# A Helical Minibinder Against an Archaeal Ribosomal Subunit Interface Protein

The target is a ribosomal subunit interface protein from Archaea, or possibly one domain of it.

Target sequence: MAETIKLGGNIELIGFSELDGGSMIILKKIVGSYARKFSDSLKDFENLVLELTGQGNELEINAKLIVGGKETPANAKDKNLFVALDTTLKKLEKEIK

Starting minibinder, 82 residues: SNLELVRKRLDELKRKVMEKTDDVEILALIDGAREVVQIAIENGESLSQKFLNNIHYGLVYYMEKYGGYFEEAFRKLKEAMQ

Modelled complex:
């Protein structure tokens, strides 16, 4: 059962509870920057939801952006957490423009 | 580990990145890494080579976007992290 961590700025993280503290600090800064951009640019921004999954050498970030009740999904896989995260968030950003 | 040098190299890299772009994602990675390094320095702790390598490879991804503009600063950071 994946645990949910709630951050300020309407951000939910699912499956990140086992992440080391250093990686979590960095992740919070990246995700926070994106959430601020969405909040500033989207009138009805509600939530940014991120789920970390994966097996073996691959990490997968599954994201969902909720604006005015509408959900926009994106995902990416990479061996590096920060690459998977950025790729996913950039896909969301591209799809809502 | 030589965390004070790593912190210095992260500051130098940030300055070079800011000359070229205000891309929030690469800046957030650099700022986050600096914060982790700073906390380790203050607590007298080390950072694992695996963690430092993860930061390095995350930055490689972003550096490809900018065609080597930050290569010297990035090389110095890599050396400090070893």

The site is largely helical. Its hydrophobic residues, including Ile25, Ile26, Ile30, Phe82 and Val83, lie alongside the charged Lys29, Lys37, Asp86 and Lys90. The binder meets this surface with helices 2 and 3.

All structures and binding changes described here come from computation, not from laboratory measurement. Each design is compared with the baseline, the best sequence up to that point.

## 1. p.Tyr62Thr

Tyr62, in binder helix 3, rests against target Asp86 and hydrogen-bonds to it. The p.Tyr62Thr edit is predicted to strengthen binding, and it enters the baseline.

Threonine keeps the contact without the hydrogen bond. Elsewhere, binder Asp23 gains a salt bridge to target Lys90, while binder Glu25 loses polar links to target Tyr34 and Lys37 but escapes the like charge of Glu93. The benefit may come from this wider adjustment.

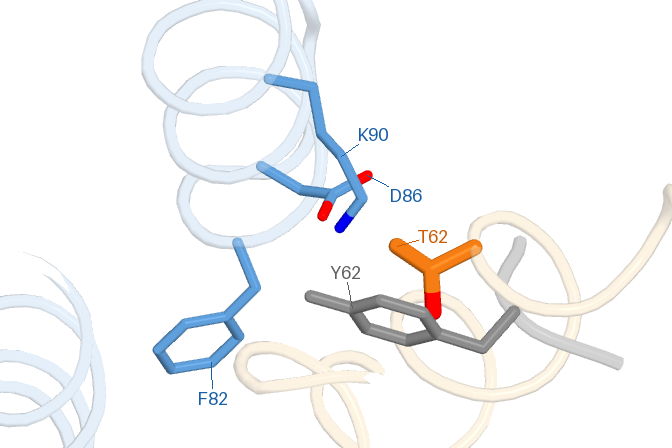
The p.Tyr62Thr edit, with the old side chain gray, the new one orange, and target Phe82, Asp86 and Lys90 blue. Here and below, any dashes link polar atoms that lie close in one sampled model; the text follows the consensus of the predictions, so the two can differ.

## 2. p.Glu35Met

Glu35, in binder helix 2, touches target Ile25 and forms a salt bridge with Lys29. Swapped into the baseline, p.Glu35Met does not appreciably alter predicted binding, so glutamate stays.

The binder adopts a different pose, with methionine against target Phe82, Val83 and Asp86. The comparison therefore says little about the salt bridge itself.

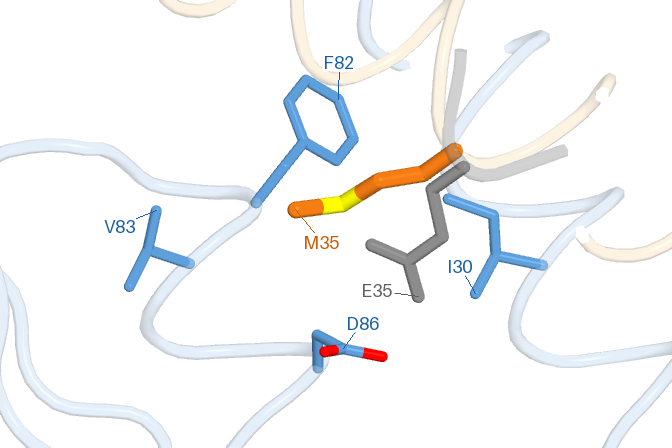
The p.Glu35Met edit, with the old binder laid onto the new pose, beside target Ile30, Phe82, Val83 and Asp86.

## 3. p.Val24Tyr

Val24, in binder helix 2, lies against target Ser33 and Tyr34. Given p.Val24Tyr, the design is expected to fall short of the baseline.

Tyrosine contacts target Tyr34 and Lys37 and hydrogen-bonds to Glu93, but binder Glu35 and Ile55 lose their packing against target Lys29 and Phe82, respectively. Accommodating the ring may cost more than its hydrogen bond returns.

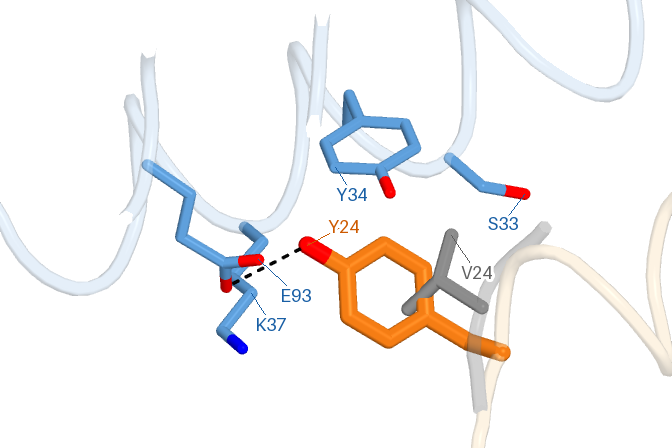
The p.Val24Tyr edit beside target Ser33, Tyr34, Lys37 and Glu93.

## 4. p.Thr62Asn

Binder Thr62 sits against target Asp86. Applied to this binder, p.Thr62Asn is predicted to be detrimental to binding.

Asparagine only grazes target Asp86 and Lys90, and binder Lys65 comes near the like charge of Lys90. Compact, branched threonine may fit here better than either the more polar asparagine or the larger tyrosine.

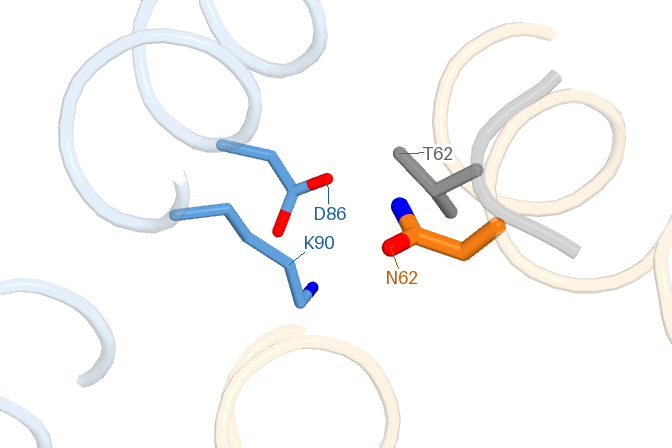
The p.Thr62Asn edit beside target Asp86 and Lys90.

## 5. p.Ala28Tyr

Ala28, in binder helix 2, contacts target Lys29 and Ile30. With p.Ala28Tyr, computed affinity decreases sharply.

The binder can no longer be placed reliably, so no new contacts can be assigned. A space suited to a methyl group probably cannot hold an aromatic ring.

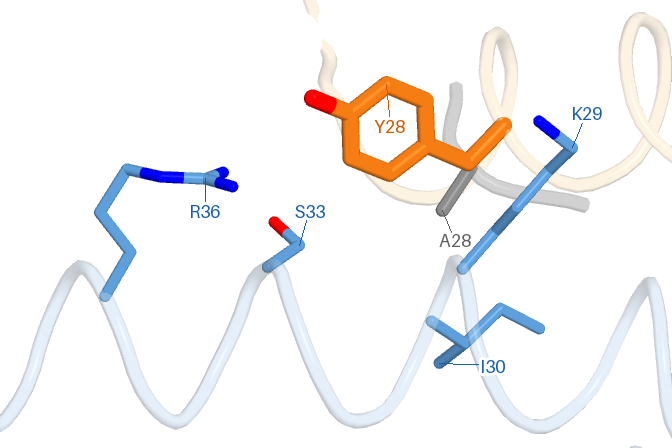
The p.Ala28Tyr edit with target Lys29, Ile30, Ser33 and Arg36.

## 6. p.Val36Ile

Farther along binder helix 2, Val36 meets target Gly22, Ile25 and Ile26. The p.Val36Ile edit is predicted to weaken binding greatly.

Again the bound arrangement is uncertain. Both side chains are hydrophobic and branched, so the result suggests a fit too close to admit even one more carbon.

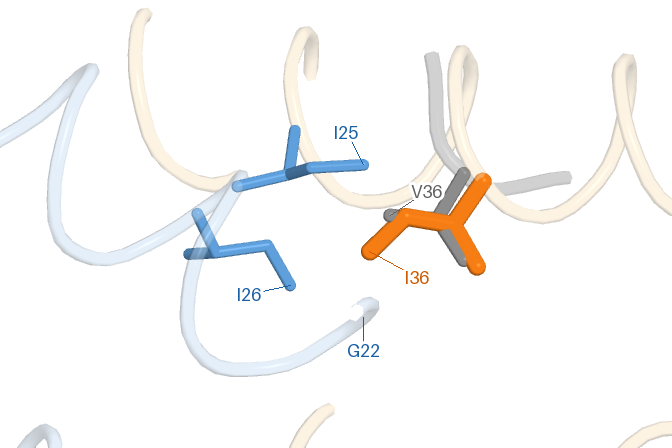
The p.Val36Ile edit with target Gly22, Ile25 and Ile26.

## 7. p.Glu25Phe

Glu25, in binder helix 2, touches target Ile30, Tyr34 and the similarly charged Asp86. Swapped into the baseline, p.Glu25Phe greatly boosts predicted binding and is carried forward.

Phenylalanine lies against target Ile30, Phe82 and Asp86. It probably helps by covering hydrophobic surface while removing repulsion between carboxylates. Helix 3 contacts also shift: binder Tyr57 reaches target Lys79, and binder Tyr61 replaces Thr62 against target Asp86.

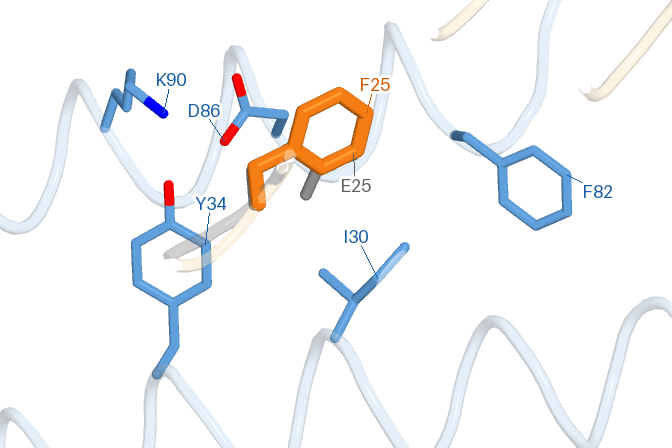
The p.Glu25Phe edit among target Ile30, Tyr34, Phe82, Asp86 and Lys90.

## 8. p.Tyr57His

Tyr57, in binder helix 3, rests on target Lys79, Asn80 and Val83. Given p.Tyr57His, the design is expected to roughly equal the baseline, which keeps tyrosine.

Histidine makes only glancing contact with target Asn80 and Val83. The fuller packing of tyrosine apparently contributes little.

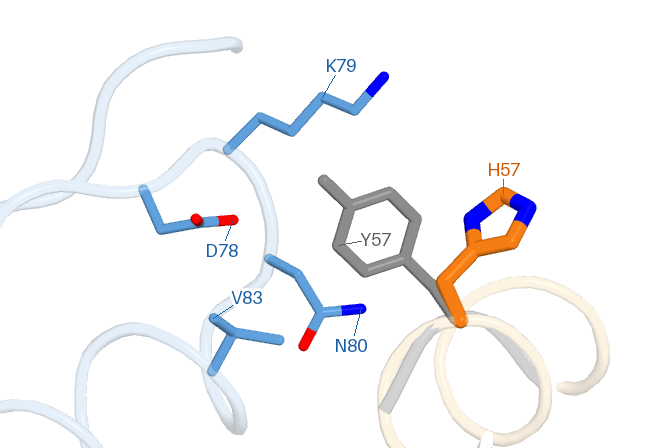
The p.Tyr57His edit beside target Asp78, Lys79, Asn80 and Val83.

## 9. p.Gly32His

Gly32, in binder helix 2, lightly brushes target Ile25, Ile26 and Lys29. Applied here, p.Gly32His is predicted to be highly detrimental to binding.

Histidine presses against target Ile26 and Lys29. Although binder Phe25 and Leu29 gain contacts, Ala28, Glu35 and Ile55 lose theirs with target Lys29, Ile25 and Ile26, respectively. A side chain here may prevent the helices from settling closely together.

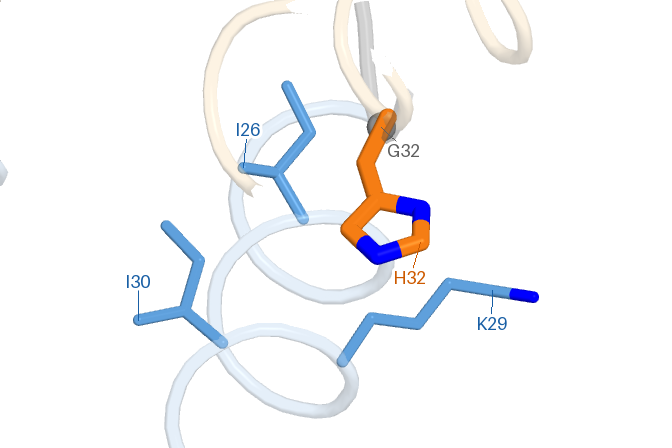
The p.Gly32His edit beside target Ile26, Lys29 and Ile30.

## 10. p.Lys65Asp

Lys65, in a binder loop, is just within reach of target Lys90. With p.Lys65Asp, computed affinity is essentially maintained, and the baseline stands.

Charge reversal could in principle create a salt bridge, but aspartate finds no consistent partner on the target. The position seems too peripheral for its charge to matter much.

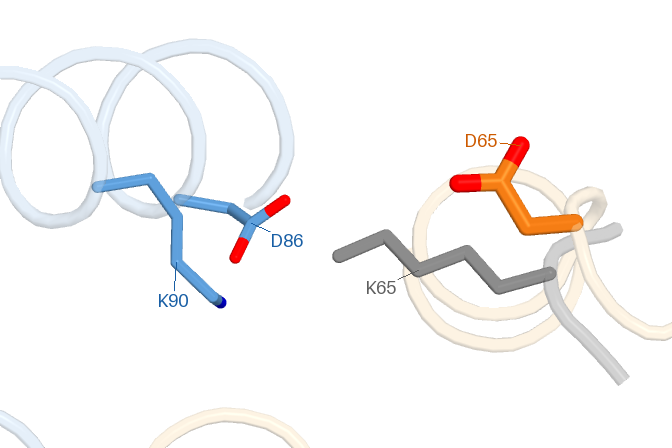
The p.Lys65Asp edit with target Asp86 and Lys90.

## 11. p.Phe51Ser

Phe51, in binder helix 3, covers target Gly22 and Ile26. The p.Phe51Ser edit is predicted to weaken binding.

Serine scarcely reaches target Asp20 and Gly22. Binder Asn54 exchanges its backbone hydrogen bond with target Asn80 for a bond to Ser23, and contacts target Phe82 as binder Leu29 leaves it. These adjustments apparently cannot replace the ring's hydrophobic coverage.

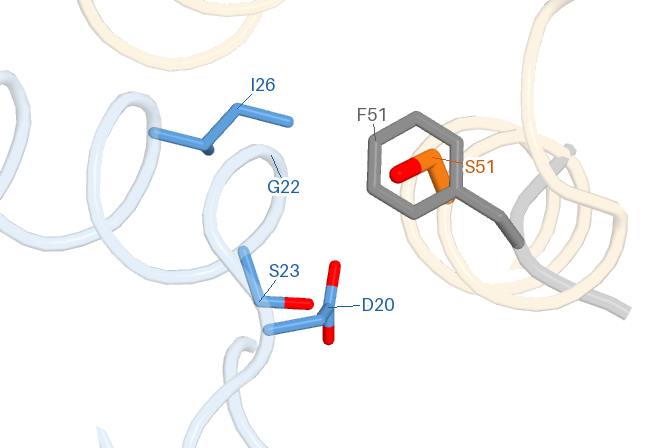
The p.Phe51Ser edit beside target Asp20, Gly22, Ser23 and Ile26.

## 12. p.Tyr61Lys

Tyr61, in binder helix 3, contacts target Val83 and Asp86 and hydrogen-bonds to Asp86 and Thr87. Swapped into the baseline, p.Tyr61Lys boosts modelled binding and is retained.

Lysine keeps only the contact with target Val83. Binder Val24 and Phe25 gain packing against target Lys37 and Tyr34, respectively, although binder Asp23 approaches the like charge of target Asp86. Better seating of helix 2 may explain the gain. A positive charge near Asp86 could also help, but no salt bridge appears between them.

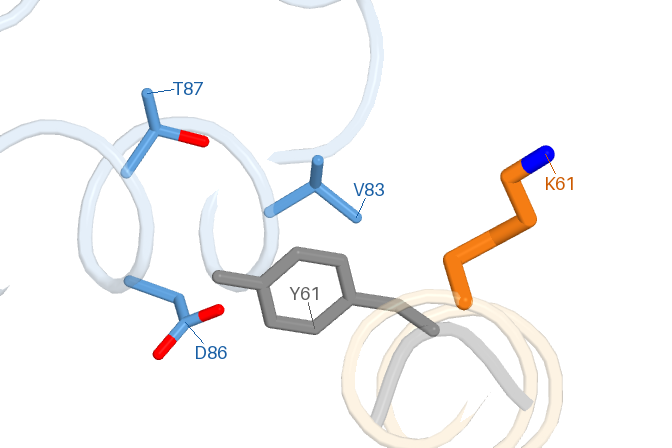
The p.Tyr61Lys edit beside target Val83, Asp86 and Thr87.

## 13. p.Leu29Ile

Leu29, in binder helix 2, lies against target Phe82. Given p.Leu29Ile, the design is expected to bind less well than the baseline.

Isoleucine still meets Phe82, binder Asn54 gains a hydrogen bond to target Asn80, and binder Asp23 moves clear of target Asp86. These contacts do not explain the loss. Branching nearer the backbone may suit this helix less well.

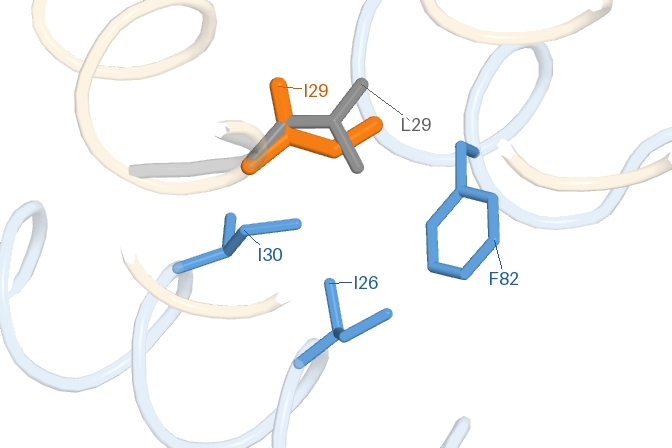
The p.Leu29Ile edit beside target Ile26, Ile30 and Phe82.

## 14. p.Gly32Tyr

Binder Gly32 still makes only faint contact with target Ile25, Ile26 and Lys29. Applied to this baseline, p.Gly32Tyr is predicted to be unfavorable for binding.

Tyrosine lies across target Ile26, Lys29 and Ile30 and hydrogen-bonds to Ser33. Binder Glu35 and Ile55 gain contacts, but Val24 loses target Ser33 and Lys37, and Ala28 loses target Lys29. Like histidine, the ring seems to displace its neighbors, though its added contacts may soften the penalty.

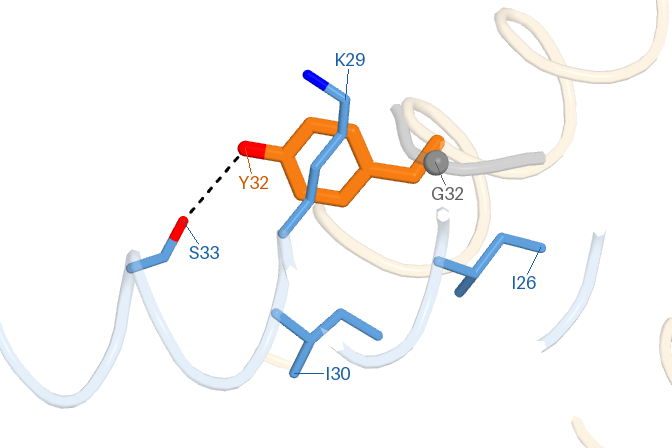
The p.Gly32Tyr edit beside target Ile26, Lys29, Ile30 and Ser33.

## 15. p.Phe25Glu

Binder Phe25 now touches target Ile30, Tyr34, Phe82, Leu85, Asp86 and Leu89. With p.Phe25Glu, which restores the starting residue, computed affinity decreases.

Glutamate retains target Ile30, Tyr34 and Asp86, loses the others, and returns a negative charge to the vicinity of Asp86. This supports the inference from design 7 that the pocket prefers an uncharged, hydrophobic occupant.

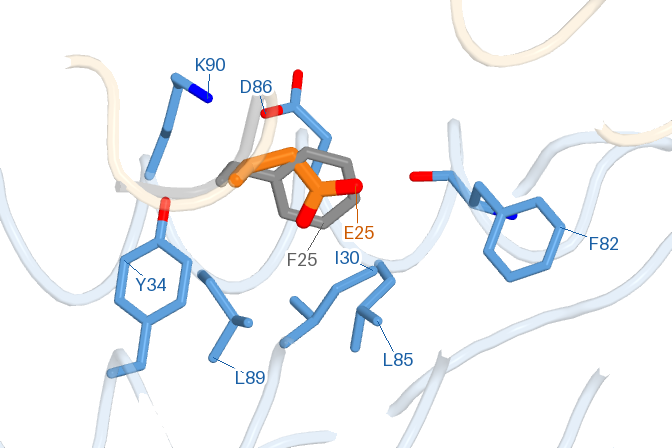
The p.Phe25Glu edit among target Ile30, Tyr34, Phe82, Leu85, Asp86, Leu89 and Lys90.

## 16. p.Ile39Leu

Ile39, in binder helix 2, skims target Ile25. The p.Ile39Leu edit is predicted to leave binding about as it is, and isoleucine stays.

Leucine makes the same marginal contact, suggesting that branching matters little at this edge of the interface.

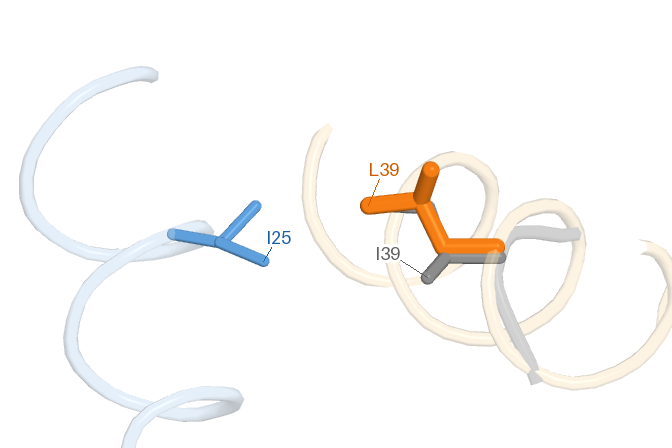
The p.Ile39Leu edit beside target Ile25.

## What the target wants from a binder

The best design is design 12, which carries p.Glu25Phe + p.Tyr61Lys + p.Tyr62Thr and is predicted to bind far better than the start, with a confidently modelled interface.

Final sequence: SNLELVRKRLDELKRKVMEKTDDVFILALIDGAREVVQIAIENGESLSQKFLNNIHYGLVKTMEKYGGYFEEAFRKLKEAMQ

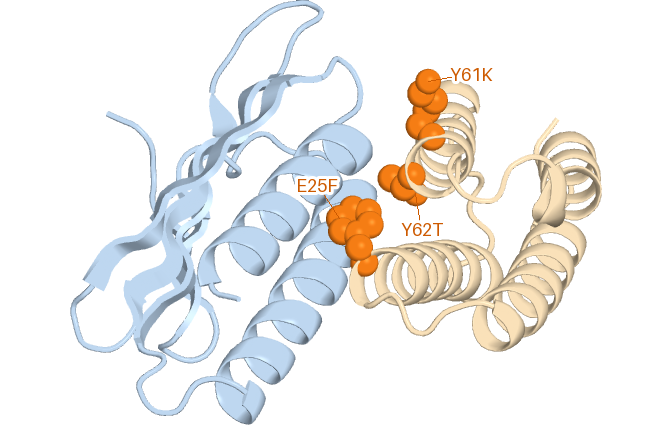
The whole final complex, with the target pale blue, the binder pale orange, and side chains that differ from the start as orange spheres.

The predictions favor an interface built on binder helix 2. Position 25 calls for a large hydrophobic side chain, here phenylalanine, against target Ile30, Tyr34, Phe82, Leu85 and Leu89. Along the same helix, the binder does best with small Ala28 and Gly32 and the particular aliphatic shapes of Val24, Leu29 and Val36.

On binder helix 3, the predictions favor Phe51 over target Gly22 and Ile26, with Lys61 and Thr62 in place of tyrosines near target Val83 and Asp86. Binder positions 39, 57 and 65 tolerate the edits tried, while the changed pose leaves position 35 unresolved.

The computed outcomes argue against an acid at binder position 25, bulky rings at 24, 28 or 32, isoleucine at 29 or 36, a small polar residue at 51, and asparagine at 62. On this surface, they favor close, undisturbed packing over an added hydrogen bond.